# Designing a nanobody against a carbohydrate binding domain

The target was a carbohydrate binding domain-containing protein from Terrimicrobium sacchariphilum.

Target sequence: MSDGEETPTGWVCSSFRDSSPLVLTRDTEVFATGPASLRVHAESAEAQGNVSQTFVAPGGTFTVAGSIKADKSLRATVQLQEKNDAGERIASHEIAAGKEDWKTFEKTITLQDQTARCVLILNVKGQGNAWLDEIVVK

Starting nanobody, numbered sequentially along the chain: EVQLQASGGGLVQPGGSLRLSCAASGISLSLYKMSWYRQAPGKQREVVATIDQFDFPAYQDSVEGRFTISRDMAKNTVYLQMNSLKPEDTAVYFCNARHVEGPSVQYWGQGTQVTVSS

Predicted starting complex, target first:
Amino acid sequence: MSDGEETPTGWVCSSFRDSSPLVLTRDTEVFATGPASLRVHAESAEAQGNVSQTFVAPGGTFTVAGSIKADKSLRATVQLQEKNDAGERIASHEIAAGKEDWKTFEKTITLQDQTARCVLILNVKGQGNAWLDEIVVK
Amino acid sequence: EVQLQASGGGLVQPGGSLRLSCAASGISLSLYKMSWYRQAPGKQREVVATIDQFDFPAYQDSVEGRFTISRDMAKNTVYLQMNSLKPEDTAVYFCNARHVEGPSVQYWGQGTQVTVSS
């Protein structure tokens, strides 16, 4: 588990079990376009959880794009959730699933009027690594 | 004041069902990861199920497929539906709330006894 200056900023990491934690790292060796990617590492096969980043809703319609890669042993999916002012989930959008090879994704989302914040979520279950690179909201 | 009020335990035969409830006050469930833990006599407390602020549930392998965690935001309450109960599910069950951001603050409810015996 590597913390400190190489820990990606703005991402929150949450694990199902403290004894089977997820580790978030800036990876300078495995990336789609570089110079680095976001890596989530699950050391044990019982690991489960997510990493997420919250941002203020841009309003109207926008596109989320990026690249994902995951070891076969670690199921990884990307979801975007809309939250209202009270922090309640009001919509969910499936964005992508990880494969052993890098896979690009691009999805256009039209937000509901009451949406105050969006959360981009990488869910993982299993053992190994998953990576996100080149995340763009446009 | 934060309080977690757990209820719904009882005595049930193997194969039976129970529904536990955890009513929260003093917190908004939207900001917390909610969990059920259990502790059998002579054993360490273990996490059974969680539901996070994104409504993603997670389960201990031994209960997956039998237990369902859910929450009702209007009632600020978390539930654990326990089906196909087995004697090894006998334990005191505890509700737990852990803040998802900022300081790692958590709260525990009082336990509710679940007994599965023939």
């Amino acid at each position: 588990m590597s913390d400190g200056e190489e820990t990606p900023t703005g991402w929150v990491c949450s694990s199902f079990r403290d004894s089977s934690p997820l580790v978030l790292t800036r990876d300078t060796e495995v990336f789609a376009t570089g110079p680095a990617s976001l890596r989530v590492h699950a050391e044990s096969a019982e690991a489960q959880g997510n990493v997420s980043q919250t941002f203020v809703a841009p309003g109207g319609t926008f596109t989320v794009a990026g690249s994902i890669k995951a070891d076969k042993s670690l199921r990884a999916t990307v979801q975007l959730q809309e939250k209202n002012d009270a922090g309640e989930r009001i919509a969910s959008h499936e964005i992508a699933a990880g494969k052993e090879d890098w896979k690009t994704f691009e999805k256009t989302i039209t937000l509901q009027d009451q949406t105050a914040r969006c959360v981009l979520i990488l869910n993982v279950k299993g053992q190994g690594n998953a990576w996100l690179d080149e995340i763009v909201v446009k | 004041e934060v309080q977690l009020q757990a209820s719904g335990g009882g005595l049930v035969q193997p194969g039976g069902s129970l529904r536990l409830s955890c009513a929260a006050s003093g917190i908004s469930l939207s900001l917390y990861k909610m969990s059920w833990y259990r502790q059998a006599p002579g054993k360490q407390r273990e996490v059974v199920a969680t539901i996070d602020q994104f409504d993603f549930p997670a389960y201990q392998d031994s209960v997956e497929g039998r237990f369902t965690i859910s929450r009702d935001m209007a009632k600020n309450t978390v539930y654990l539906q326990m089906n196909s109960l087995k004697p090894e599910d006998t334990a005191v069950y505890f509700c737990n709330a852990r803040h998802v951001e900022g300081p790692s603050v958590q709260y525990w409810g009082q336990g509710t006894q679940v007994t599965v015996s023939s």

All structures and outcomes here were computed rather than measured, so each effect on binding is a prediction.

## 1. L31N

L31N, in the nanobody's CDR1, left predicted binding about the same. Neither leucine nor asparagine touched the target consistently, which probably explained the tolerance. The starting design remained the incumbent, the best design so far and the basis for the next candidate.

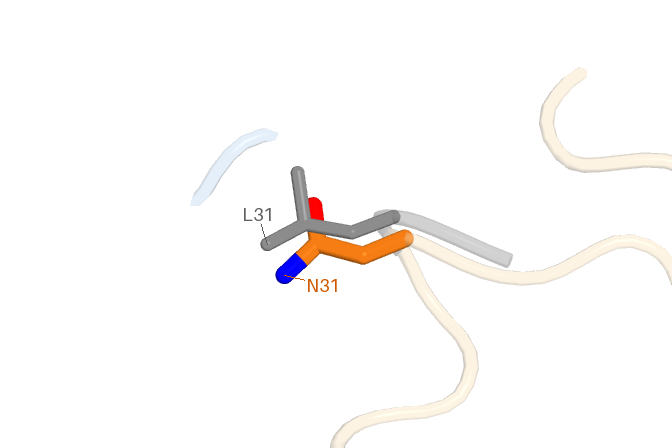
L31N is shown with no target residue close enough to draw; close-ups show the old side chain in gray, the new in orange and target residues in blue. The close-ups each come from a single predicted structure, whose polar contacts are dashed; a bond that most other predictions lack is treated as absent in the text.

## 2. T50P

T50P, in CDR2, made a poorer predicted binder and was dropped. Threonine had rested against target F16, whereas the proline candidate could not be placed reliably. Proline lacks a backbone NH and may have distorted the start of CDR2.

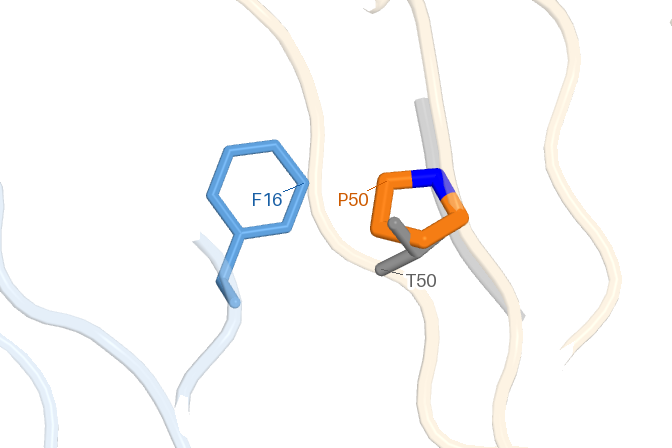
T50P is shown beside target F16.

## 3. A58N

The CDR2 change A58N also gave a poorer predicted binder. Alanine had nestled against target F16 and Q48. A larger, polar amide may have fitted badly there, but no dependable binding geometry emerged to confirm this.

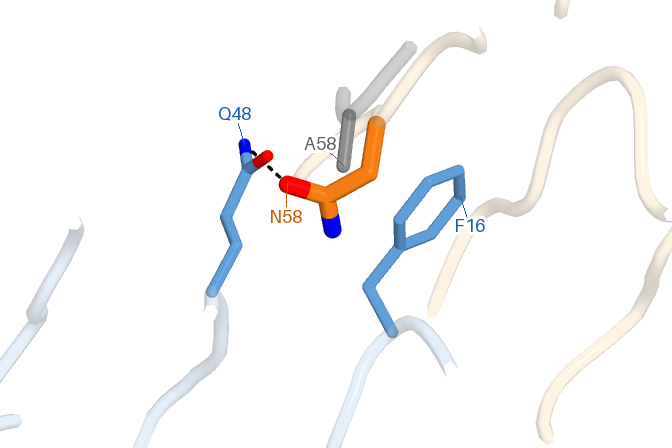
A58N is shown with target F16 and Q48.

## 4. P57D

With P57D in CDR2, the candidate was a better predicted binder and became the incumbent. Proline had only grazed target Q48, while aspartate formed a backbone hydrogen bond to it. The benefit may therefore have come from freeing the backbone of proline's ring more than from adding charge.

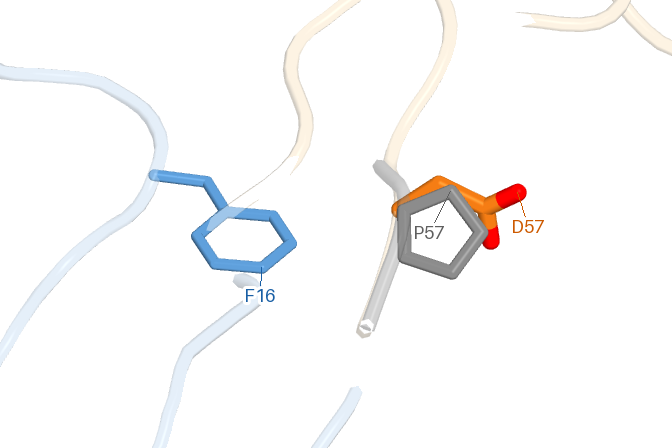
P57D is shown near target F16.

## 5. S30D

S30D, in CDR1, produced a better predicted binder and was carried forward with P57D. Serine had made only slight contact with target A86 and G87. Aspartate lay against G87 and formed salt bridges with target K83 and R117, suggesting that this basic patch rewarded a negative charge.

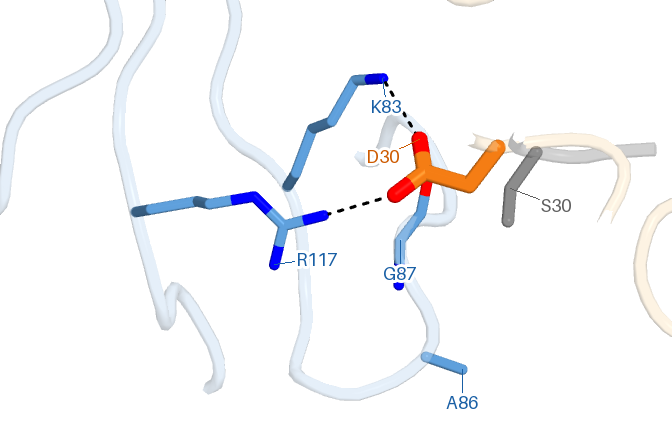
S30D is shown with target K83, A86, G87 and R117.

## 6. D30V

D30V was a poorer predicted binder, so aspartate stayed. Valine still touched target G87 but could not form the salt bridges to K83 and R117. This supported charge pairing as the useful feature of binder position 30.

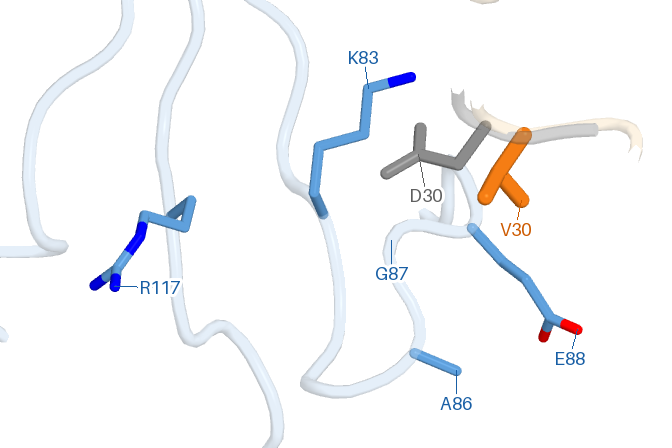
D30V is shown with target K83, A86, G87, E88 and R117.

## 7. Q53Y

Q53Y, in CDR2, yielded a far poorer predicted binder. Tyrosine kept the backbone hydrogen bond to target K83 and added hydrogen bonds to target S52 and T54. Although further contacts appeared elsewhere, binder D30 lost both salt bridges and binder D52 lost contact with target F16. Accommodating the bulky ring apparently cost more than the new bonds returned.

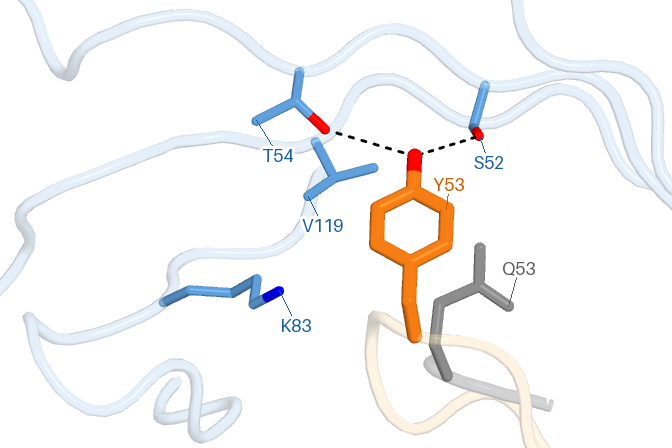
Q53Y is shown with target S52, T54, K83 and V119.

## 8. A58S

A58S was a comparable predicted binder, and the incumbent kept alanine. Serine preserved the contact with target F16 and added a hydrogen bond to Q48, while binder Y59 lost its backbone hydrogen bond to target R17. The gain and loss may have cancelled.

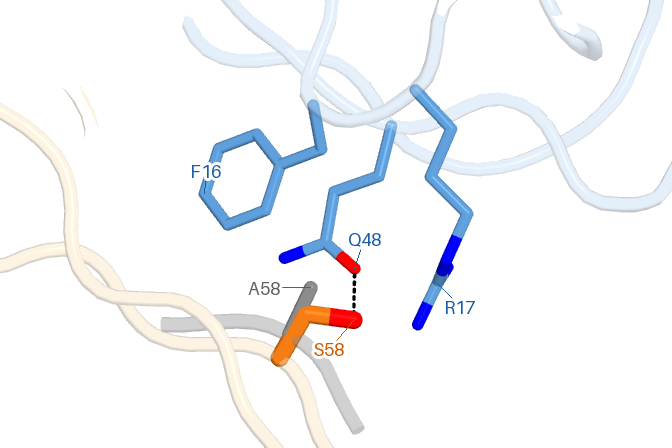
A58S is shown with target F16, R17 and Q48.

## 9. F54I

The candidate with F54I in CDR2 was a poorer predicted binder. Phenylalanine had spread across the target's strands, touching N50, S52, Q81, K83, V119 and I121, with a backbone hydrogen bond to Q81. Isoleucine retained only V119 and I121. The nanobody also shifted, and its D30 lost both salt bridges, suggesting that the broad ring helped hold it in position.

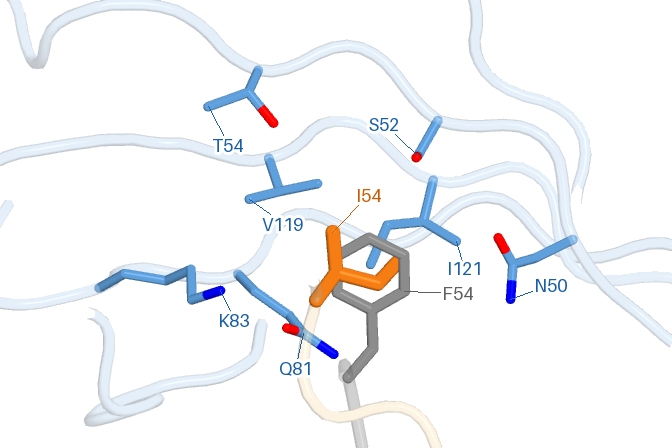
F54I is shown with target N50, S52, T54, Q81, K83, V119 and I121.

## 10. D52N

D52N, in CDR2, made a far poorer predicted binder. Both residues touched target F16 and hydrogen-bonded to target N50. Elsewhere, binder K33 lost its hydrogen bond to target S14, and binder F56 traded target Q79 for N50. These small differences did not explain so large a decline, though the carboxylate's charge may have mattered.

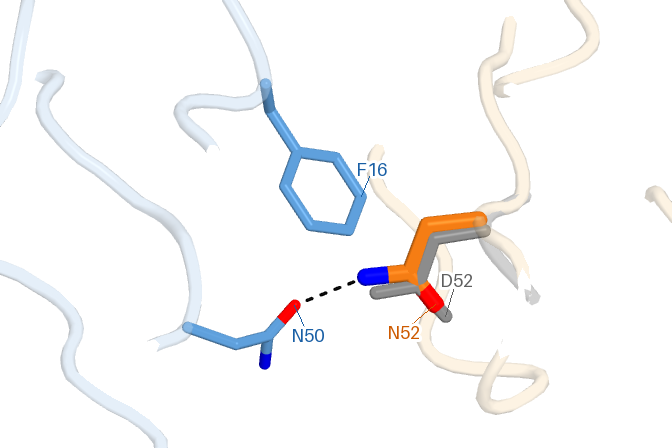
D52N is shown with target F16 and N50.

## 11. F54V

F54V gave a poorer predicted binder, and phenylalanine stayed. Valine kept the backbone hydrogen bond to target Q81, but its packing shrank to V119 and I121, and neighboring contacts rearranged. As with isoleucine, a branched hydrophobic side chain seemed unable to replace the reach of a flat aromatic ring.

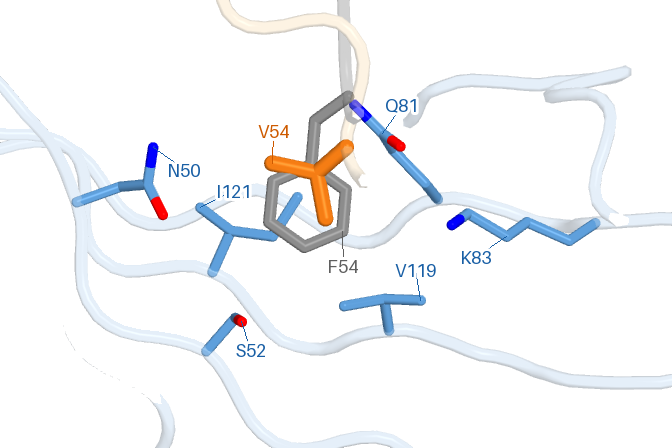
F54V is shown with target N50, S52, Q81, K83, V119 and I121.

## 12. T50A

With T50A, the nanobody was a poorer predicted binder. Unlike threonine, alanine scarcely reached target F16. Binder D30 also lost its salt bridges, and binder K33 its hydrogen bond to target S14. Removing bulk beside F16 may have loosened the wider interface.

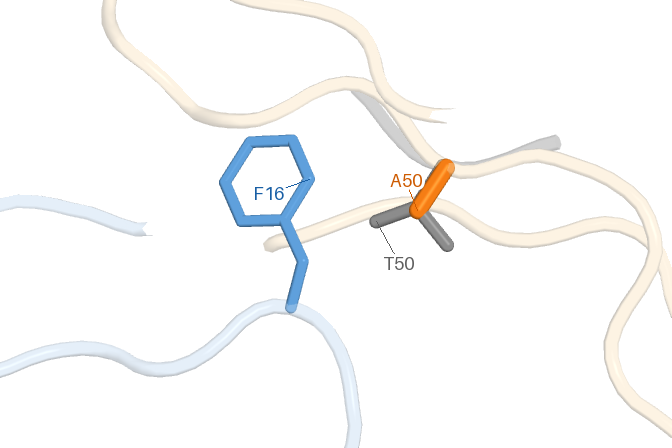
T50A is shown beside target F16.

## 13. T50L

T50L was about level with the incumbent as a predicted binder and was not adopted. Leucine maintained the contact with target F16, consistent with a need for some bulk here. Gains elsewhere, including a backbone hydrogen bond from binder V100 to target S14, may have offset hydrogen bonds lost by binder K33 and Y59.

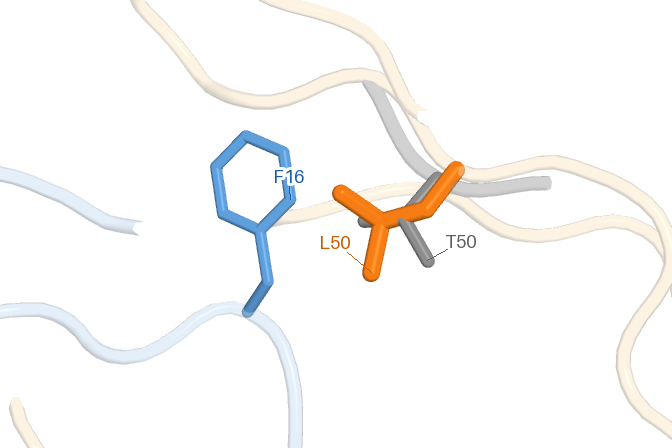
T50L is shown beside target F16.

## 14. K33I

K33I, in CDR1, made a better predicted binder and joined S30D + P57D in the incumbent. Lysine had hydrogen-bonded to target S14 and the backbone of S15, whereas isoleucine only brushed S14, S15 and F16.

The gains lay elsewhere. Binder R98, in CDR3, formed hydrogen bonds to the backbone of target S15 and F16, and binder V47 met target R17, although binder Y59 lost its bond to R17. Removing lysine may have let R98 approach without a competing positive charge.

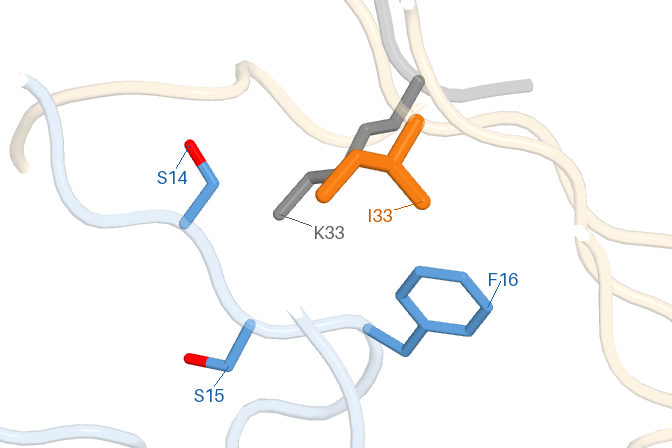
K33I is shown with target S14, S15 and F16.

## 15. T50N

Against the updated incumbent, T50N was a poorer predicted binder. Asparagine, like threonine, touched target F16 and hydrogen-bonded to R17, so the contacts did not explain the difference.

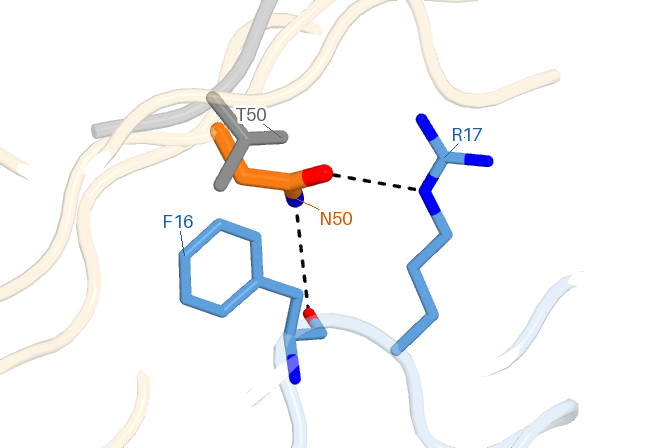
T50N is shown with target F16 and R17.

## 16. A58L

A58L resulted in a poorer predicted binder and was set aside. Leucine kept alanine's contact with target F16 and also reached R17, so no lost contact accounted for the decline. Since serine was tolerated and asparagine was not, room at this position was probably limited.

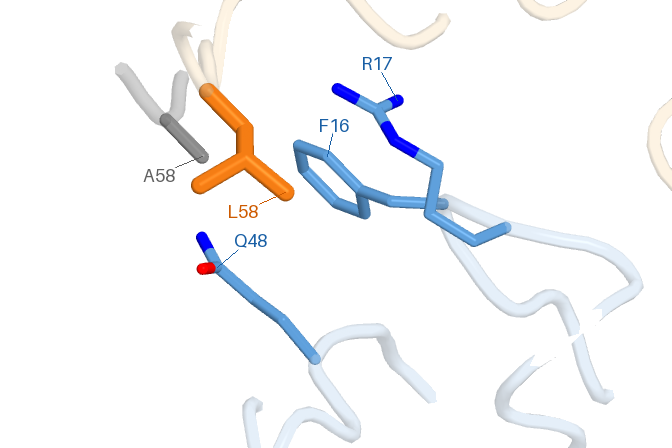
A58L is shown with target F16, R17 and Q48.

## The final design and what the target favored

The best design was candidate 14, carrying S30D + K33I + P57D. It was a far better predicted binder than the starting nanobody, with a confidently modelled interface.

Final sequence: EVQLQASGGGLVQPGGSLRLSCAASGISLDLYIMSWYRQAPGKQREVVATIDQFDFDAYQDSVEGRFTISRDMAKNTVYLQMNSLKPEDTAVYFCNARHVEGPSVQYWGQGTQVTVSS

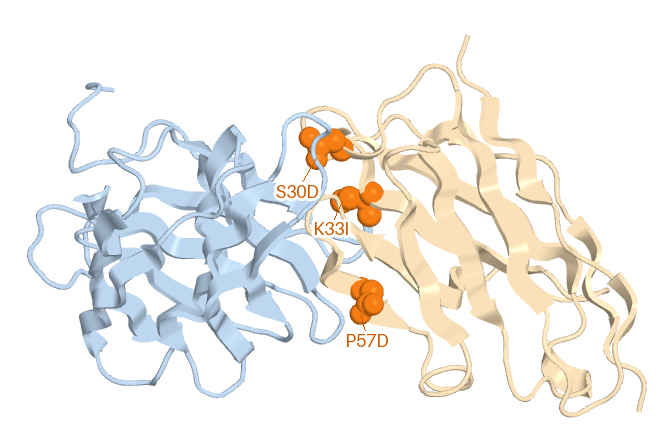
The final complex is shown with the target in pale blue, the binder in pale orange and the side chains of S30D + K33I + P57D as orange spheres.

In the models, CDR2 carried most of the interface. The predictions favored an aromatic ring at binder position 54, lying across the target's strands around V119 and I121, and aspartate at 52, beside target F16 and N50. Also against F16, they favored threonine or leucine at binder position 50 and a small alanine or serine at 58. Aspartate was preferred to proline at 57, where the backbone bonded to target Q48. Binder F56 lay against target Q79, I121 and N123, and binder D55 paired with target R89, but neither was varied.

Outside CDR2, the predictions favored a negative charge at binder position 30, facing target K83 and R117. They preferred isoleucine to lysine at 33, with binder R98 engaging the target from S15 to D18.

The predictions argued against isoleucine or valine at binder position 54, asparagine at 52, tyrosine at 53 and valine at 30. They also disfavored proline, alanine or asparagine at 50, and asparagine or leucine at 58. Added contacts alone did not ensure a better predicted binder, so each change had to be judged by its effect on the whole interface.